# Tuning a Helical Minibinder Against a YopX Family Protein

A phenylalanine on a short strand marks the binding site on this target, a YopX family protein from Lactobacillales. Beside it lie a helix and loops bearing charged and aromatic side chains. The starting binder was a helical protein of 63 residues. All structures and binding outcomes here were computed, and none was measured in the laboratory.

Target sequence: MATMIKFRAWNGYRKIMADYVSAIQNGDTQGTPSSVNVIVDGKNETWDIKNDDVELLKFTGLKDMNGKDIYEGDILENRKYRSTVKFANGKFLADVVGTISRFDLIGETHGSKVIGNVHQNPEISEE

Starting binder sequence: GMSEAEQFQRLMESFQRLASRLWESGREELGEMVRSAFFHFLDTKNLEEGRRLYEEMRRMVDA

The two are predicted to dock like this:
């Protein structure tokens, strides 16, 4: 099964999220991004990773209980807890809010829904 | 020794890992049963009962 490669981009300077990233430009041969092309409000823009404080947010390849795509930085909620989606050590993880517990994300796709993300909804991850 | 908080969190992780593995292997019904047991443990917050419940789930999975 092929996993789609797609991103969202958070502009930390302007405090806006781009739900569509059309290009990533590398600033060196190590693959370090320097800028991204996004579509915001139907218009193409280029954001500078450093100057616009941009964070690329990877699509995880997984969907929540309602079929909504799960991205890095998303906040998931089930009947008992909330978690934030992280990428570390080559895999996607769910960090349980208010604890030091870190779960494999794939196990959190049953019964959990995306309720926001840490950039647009920082207050939700503070419980 | 490991604190009660650490033991609690390790048990949480054990439950979740078990359910996740079952789900990934296509054993969805057992995965849902383990997840329900996990949520029950979270409701009670009783470490001794939680460990017993986890071992019961393990036996069901291995049967």
């Amino acid at each position: 099964m092929a996993t789609m490669i797609k991103f969202r981009a958070w502009n930390g300077y302007r405090k806006i999220m781009a739900d569509y990233v059309s290009a990533i430009q590398n600033g060196d041969t190590q693959g370090t991004p320097s800028s991204v092309n996004v579509i915001v409000d139907g218009k193409n823009e280029t954001w500078d990773i450093k100057n616009d404080d941009v964070e690329l947010l990877k699509f995880t390849g997984l969907k929540d209980m309602n079929g909504k795509d799960i991205y890095e930085g998303d906040i998931l909620e089930n009947r008992k807890y909330r978690s934030t989606v992280k990428f570390a050590n080559g895999k996607f993880l769910a960090d349980v809010v208010g604890t030091i517990s870190r779960f494999d994300l794939i196990g959190e796709t049953h019964g959990s829904k995306v309720i926001g993300n840490v950039h647009q909804n920082p207050e939700i991850s503070e419980e | 020794g490991m604190s009660e908080a650490e033991q609690f969190q390790r048990l949480m992780e054990s439950f979740q890992r078990l359910a996740s593995r079952l789900w990934e292997s296509g054993r969805e019904e057992l995965g849902e049963m383990v997840r329900s047991a996990f949520f029950h443990f979270l409701d009670t917050k009783n470490l001794e009962e939680g460990r017993r419940l986890y071992e019961e789930m393990r036996r069901m999975v291995d049967a």

Each trial mutated the running best, initially the starting binder, and was compared with it. Below, residues numbered up to 63 belong to the binder, and higher numbers belong to the target.

## Trial 1: Glu32Arg + Arg35Tyr

Glu32Arg + Arg35Tyr, both in helix 2, led to a large loss of predicted affinity. Glu32 had made no steady contact, whereas Arg35 had hydrogen-bonded to the backbone of target His110. The variant could not be placed confidently on the target. Tyrosine may have been unable to replace arginine's flexible reach, but either mutation could have been responsible.

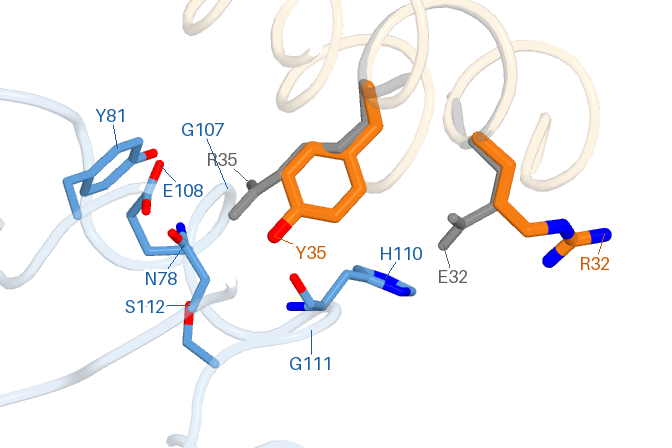
Arg35Tyr and Glu32Arg laid onto the earlier pose near target Glu108, His110 and Gly111, with old side chains gray, new ones orange and target residues blue. Dashes in these pictures mark polar contacts in a single prediction; a bond that most other predictions lack is treated as absent in the text.

## Trial 2: Gln16His

Given Gln16His in helix 1, the binder was expected to bind about as well as before. Histidine kept glutamine's packing on target Phe103 and its hydrogen bond to Glu108, and touched Gly107, but gave up the bond to the Asp104 backbone. Elsewhere, Gln9 gained a bond to Ser101 while Arg35 lost its bond to His110. These exchanges apparently balanced, and the starting design was retained.

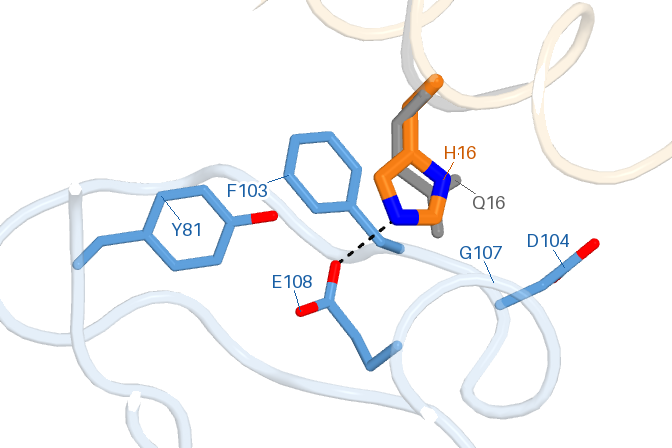
Gln16His beside target Phe103, Asp104, Gly107 and Glu108.

## Trial 3: Phe38Trp + Phe39Glu

Against the target, the modelled Phe38Trp + Phe39Glu variant performed worse than the running best. In helix 2, Phe38 had rested on target Tyr81 and Phe103, and Phe39 on the loop from Asn78 to Lys80. No reliable pose emerged. Tryptophan may have crowded the first site, or glutamate may have covered the second poorly.

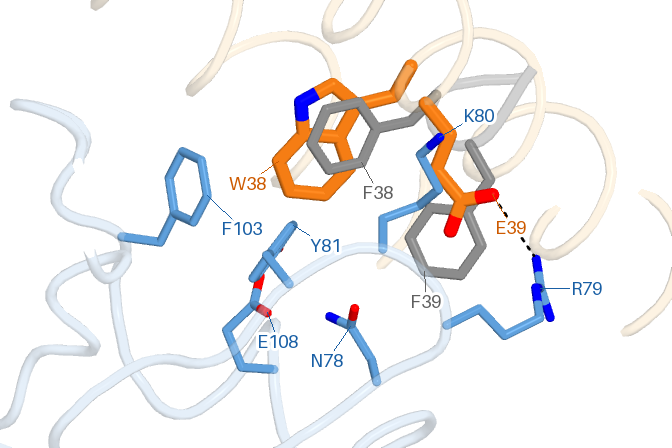
Phe39Glu and Phe38Trp near target Asn78 to Tyr81 and Phe103.

## Trial 4: Gln16Val + Phe39Lys

The Gln16Val + Phe39Lys mutant was predicted to bind far less avidly than the running best. Its placement was uncertain. Valine could not reproduce the side-chain hydrogen bonds of Gln16, and lysine put a positive charge where a ring had lain against target Arg79 and Lys80. Both were plausible causes.

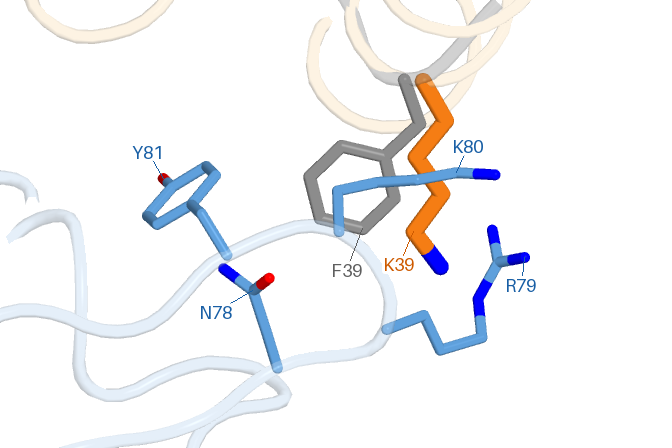
Phe39Lys laid onto the earlier pose beside target Asn78 to Tyr81.

## Trial 5: Trp23Met + Phe39His

According to the prediction, Trp23Met + Phe39His made the binder much worse at holding the target. Trp23, in helix 1, had packed against target His110, and Phe39 against the Asn78 loop. With no dependable pose, one could only infer that methionine lacked a useful flat face, or that histidine was too small and polar a substitute.

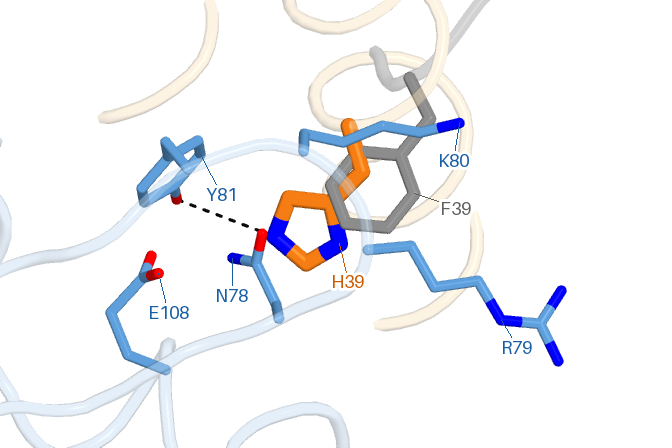
Phe39His near target Asn78 to Tyr81 and Glu108.

## Trial 6: Met12Val + Glu13Leu

For Met12Val + Glu13Leu, the computed verdict was an impaired binder. Both original helix 1 residues had touched target Phe103, and Glu13 had also met Ser101. The variant found no convincing orientation. Valine is shorter and less favorable in helices, while leucine offers no polar group to the target's strand; either might have mattered.

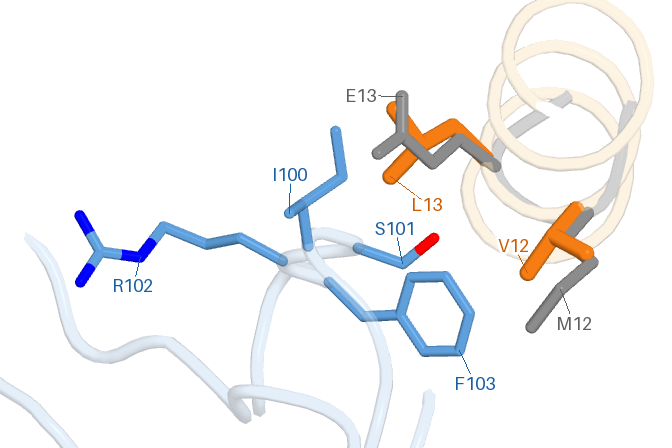
Glu13Leu and Met12Val laid onto the earlier pose beside target Ile100 to Phe103.

## Trial 7: Met12Leu + Asp43Asn

Met12Leu + Asp43Asn brought a loss of predicted affinity. Leucine replaced a flexible chain against target Phe103 with a branched one, and asparagine removed the charge behind the salt bridge from helix 2 to Lys80. The pose was unresolved, and the two effects could not be separated.

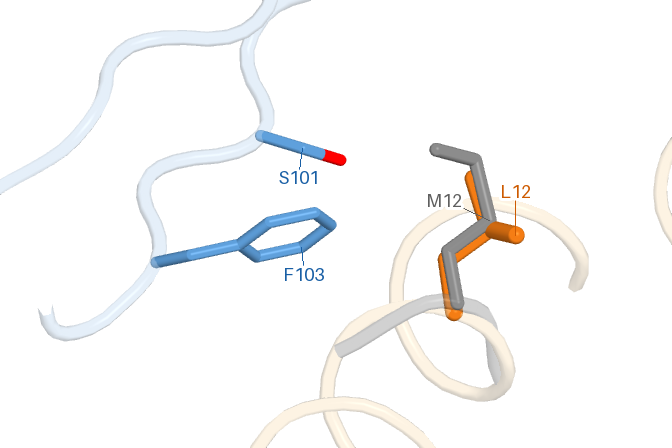
Met12Leu laid onto the earlier pose near target Ser101 and Phe103.

## Trial 8: Glu24His + Asp43Leu

With Glu24His + Asp43Leu, the binder was expected to bind much worse. Glu24, in helix 1, had leaned on target Ile106, and Asp43 had paired with Lys80. No trustworthy complex was obtained. Losing the salt bridge was again a possible cause, although histidine may also have fitted poorly.

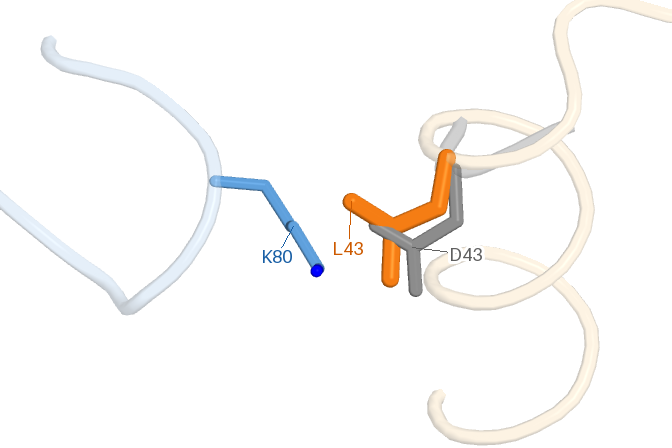
Asp43Leu laid onto the earlier pose beside target Lys80.

## Trial 9: Glu13Gln + Gln16His

In the model, Glu13Gln + Gln16His performed better than the running best and replaced it. Gln13 stayed against target Phe103 and added a hydrogen bond to the Arg102 backbone, while His16 behaved as in trial 2. Gln9 bonded to Ser101 and Ser36 to Arg79, though Arg35 lost its His110 bond and approached the like-charged Arg79.

Because Gln16His alone had been neutral, the gain pointed to Gln13, at least alongside His16. Its amide can donate a hydrogen bond, as a charged glutamate cannot, which probably suited the exposed backbone.

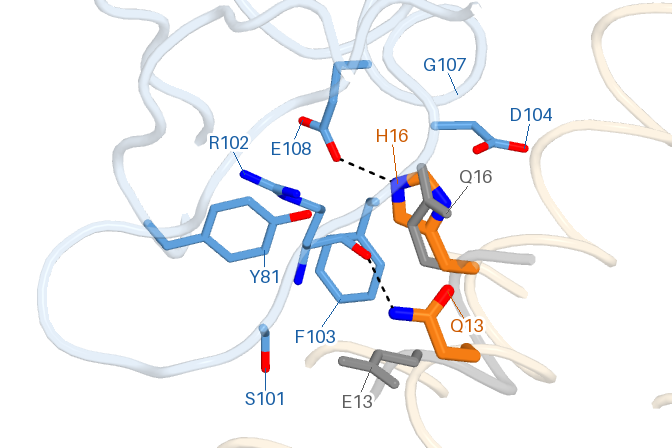
Gln16His and Glu13Gln beside target Arg102, Phe103, Gly107 and Glu108.

## Trial 10: Ser20Val

The Ser20Val mutant was predicted to bind less avidly than the running best. At this helix 1 position, both side chains only grazed target Ile106 and Gly107. Trp23 gained contact with Gly107, and Arg35 left Arg79 to regain its His110 bond, while Ser36 lost its bond to Arg79. These shifts did not clearly explain the decline.

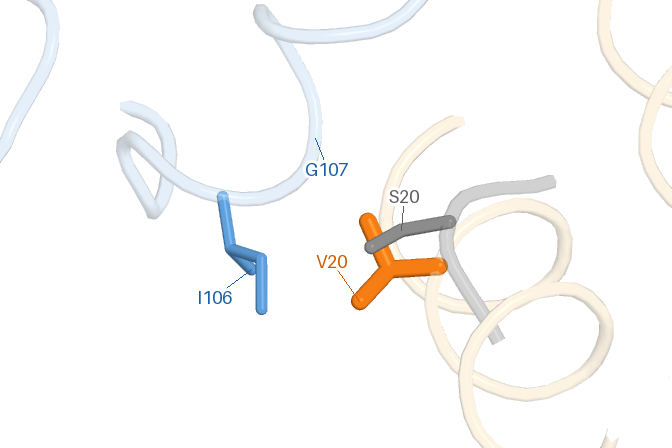
Ser20Val beside target Ile106 and Gly107.

## Trial 11: Gly1Ser + Trp23Tyr

By the prediction, Gly1Ser + Trp23Tyr made the binder better at holding the target, and both were carried forward. Residue 1 made no steady contact in either form. Tyr23 lay against Gly107 as well as His110, and Ser20 now hydrogen-bonded to the Gly107 backbone, suggesting that the smaller ring let helix 1 settle better. Neither mutation was tested alone, however.

Phe39 also gained packing on Asn78, and Arg35 moved away from Arg79. In exchange, Met12 left Phe103, Ser36 lost its Arg79 bond, and Glu24 approached the similarly negative Asp104.

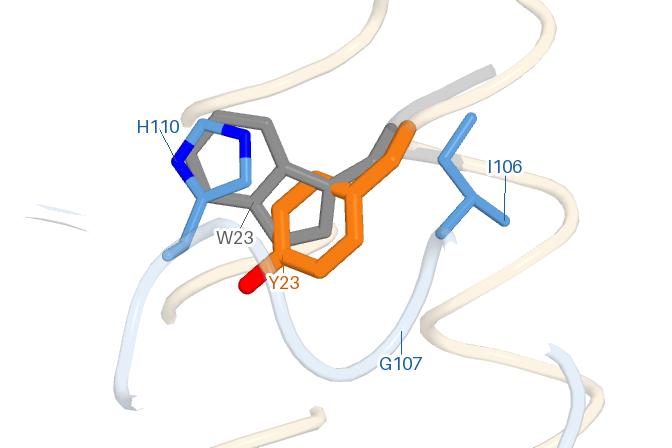
Trp23Tyr near target Ile106, Gly107 and His110, with the old binder laid onto the new pose.

## Trial 12: Arg35Lys + Leu42Arg

The computed verdict on Arg35Lys + Leu42Arg was a severely impaired binder. In helix 2, Arg35 had packed against target Gly111, and Leu42 against Lys80 and Tyr81. The new pose was indeterminate. Arginine at position 42 may have been repelled by Lys80, while lysine at 35 kept the charge but lacked arginine's broad, flat tip.

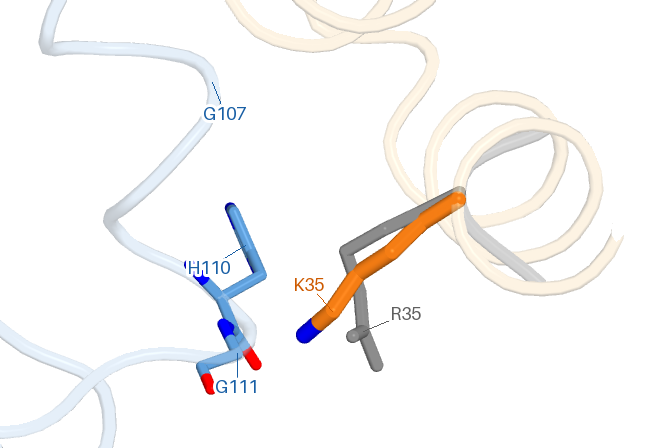
Arg35Lys laid onto the earlier pose near target Gly107, His110 and Gly111.

## Trial 13: Gln9Tyr + Asp43Glu

Gln9Tyr + Asp43Glu produced a large drop in predicted affinity. Gln9, in helix 1, had hydrogen-bonded to target Ser101, which tyrosine merely brushed. Asp43 had by now formed salt bridges with Arg79 and Lys80, yet glutamate scarcely reached Lys80. Ser20 also lost its Gly107 bond, although Met12 returned to Phe103. Keeping the charge had not preserved the salt bridges, suggesting that side-chain length mattered too.

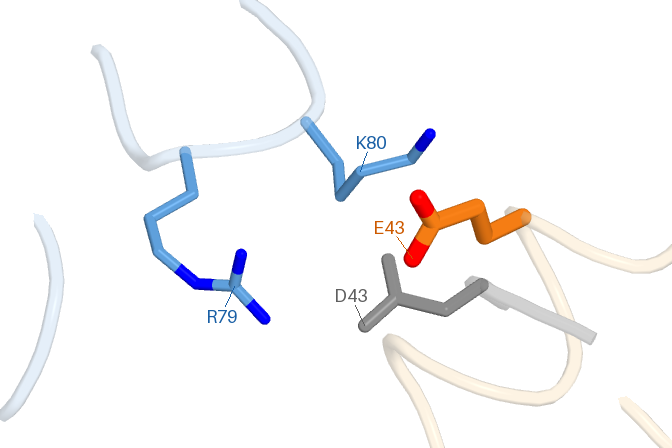
Asp43Glu beside target Arg79 and Lys80.

## Trial 14: Ser20Val + Glu28Thr

Given Ser20Val + Glu28Thr, the binder was expected to bind far worse. Valine removed the hydroxyl that had bonded to the target's Gly107 backbone, while residue 28, in helix 2, only skimmed His110 before and after. His16 switched its hydrogen bond from Glu108 to the Asp104 backbone, Arg35 met Glu108, and Phe38 left Tyr81. Together with trial 10, this suggested that a branched, nonpolar residue suited position 20 poorly.

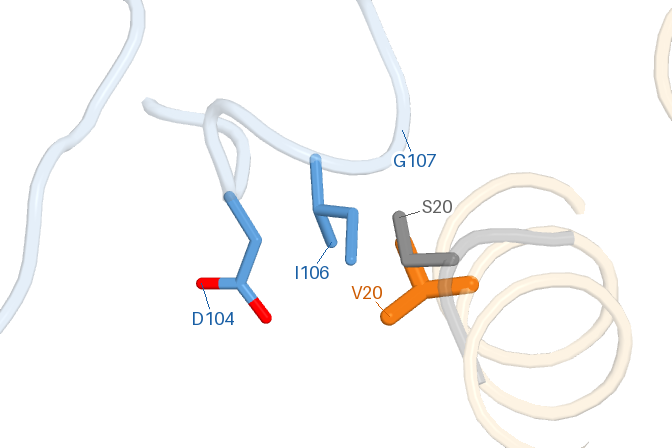
Ser20Val near target Asp104, Ile106 and Gly107.

## Trial 15: Glu32Asp

Against the target, the modelled Glu32Asp variant performed better than the running best and took its place. Glu32 had come to rest against target His110, whereas aspartate hydrogen-bonded to it. With no other contact changing, the shorter chain probably positioned its carboxylate better.

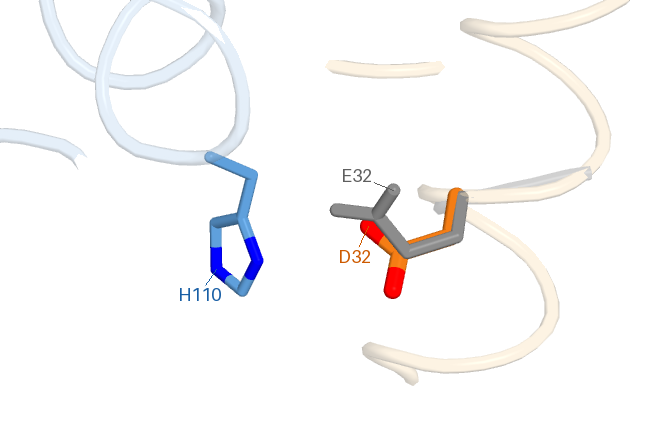
Glu32Asp beside target His110.

## Trial 16: Ala19Ile + Phe39Tyr

The Ala19Ile + Phe39Tyr mutant was predicted to bind more avidly than the running best, and was kept. In helix 1, Ile19 lightly touched target Gly107, where alanine had made no steady contact. Tyr39 preserved the packing along Asn78, Arg79 and Lys80 and added a hydrogen bond to Asn78. That made tyrosine the likelier contributor, though it was not isolated. The gain came despite the loss of the Asp32–His110 and Arg35–Gly107 hydrogen bonds and the Asp43–Arg79 salt bridge.

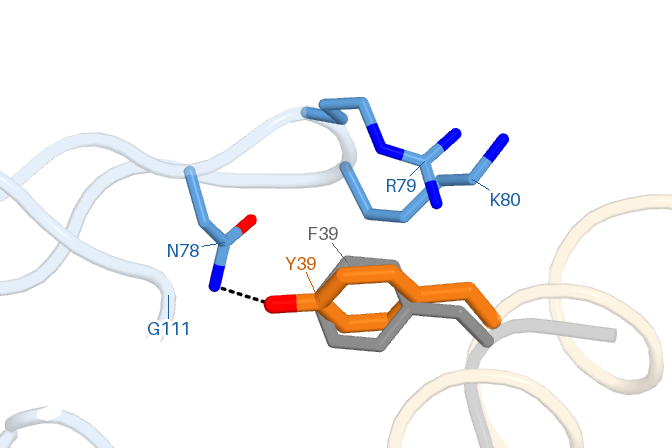
Phe39Tyr beside target Asn78, Arg79 and Lys80.

## What the Target Wants

The best design overall was that of trial 16, carrying Gly1Ser + Glu13Gln + Gln16His + Ala19Ile + Trp23Tyr + Glu32Asp + Phe39Tyr. Its interface was modelled with confidence, and its predicted binding was far better than at the start.

Final binder sequence: SMSEAEQFQRLMQSFHRLISRLYESGREELGDMVRSAFYHFLDTKNLEEGRRLYEEMRRMVDA

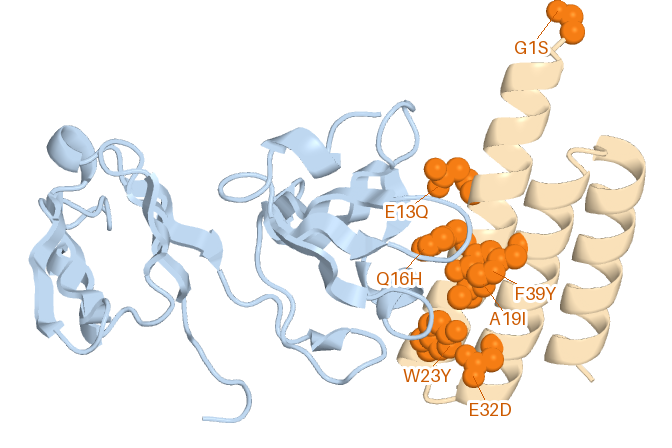
The final complex, with the target pale blue, the binder pale orange and side chains that differ from the start as orange spheres.

The predictions favored surrounding target Phe103 with binder Gln13, His16 and Phe38. Along helix 1, they favored hydrogen-bonding side chains: glutamine at 9 for Ser101 and at 13 for the Arg102 backbone, histidine or glutamine at 16 for Glu108, and a small serine at 20 for the Gly107 backbone. Tyrosine at 23 covered Ile106, Gly107 and His110.

Along helix 2, the favored design set Tyr39, Leu42 and Asp43 against the Asn78 to Tyr81 loop, combining a large ring, a nonpolar contact and a short acid for Lys80. Arg35 lay against Gly111. Aspartate was preferred to glutamate at 32, although its His110 bond did not persist.

The clearest thing to avoid was valine at 20. With less certainty, since the mutations came in pairs, the predictions also disfavored charged or smaller residues at 39, positive charge at 42, and replacing Gln9, Met12, Arg35 or Asp43.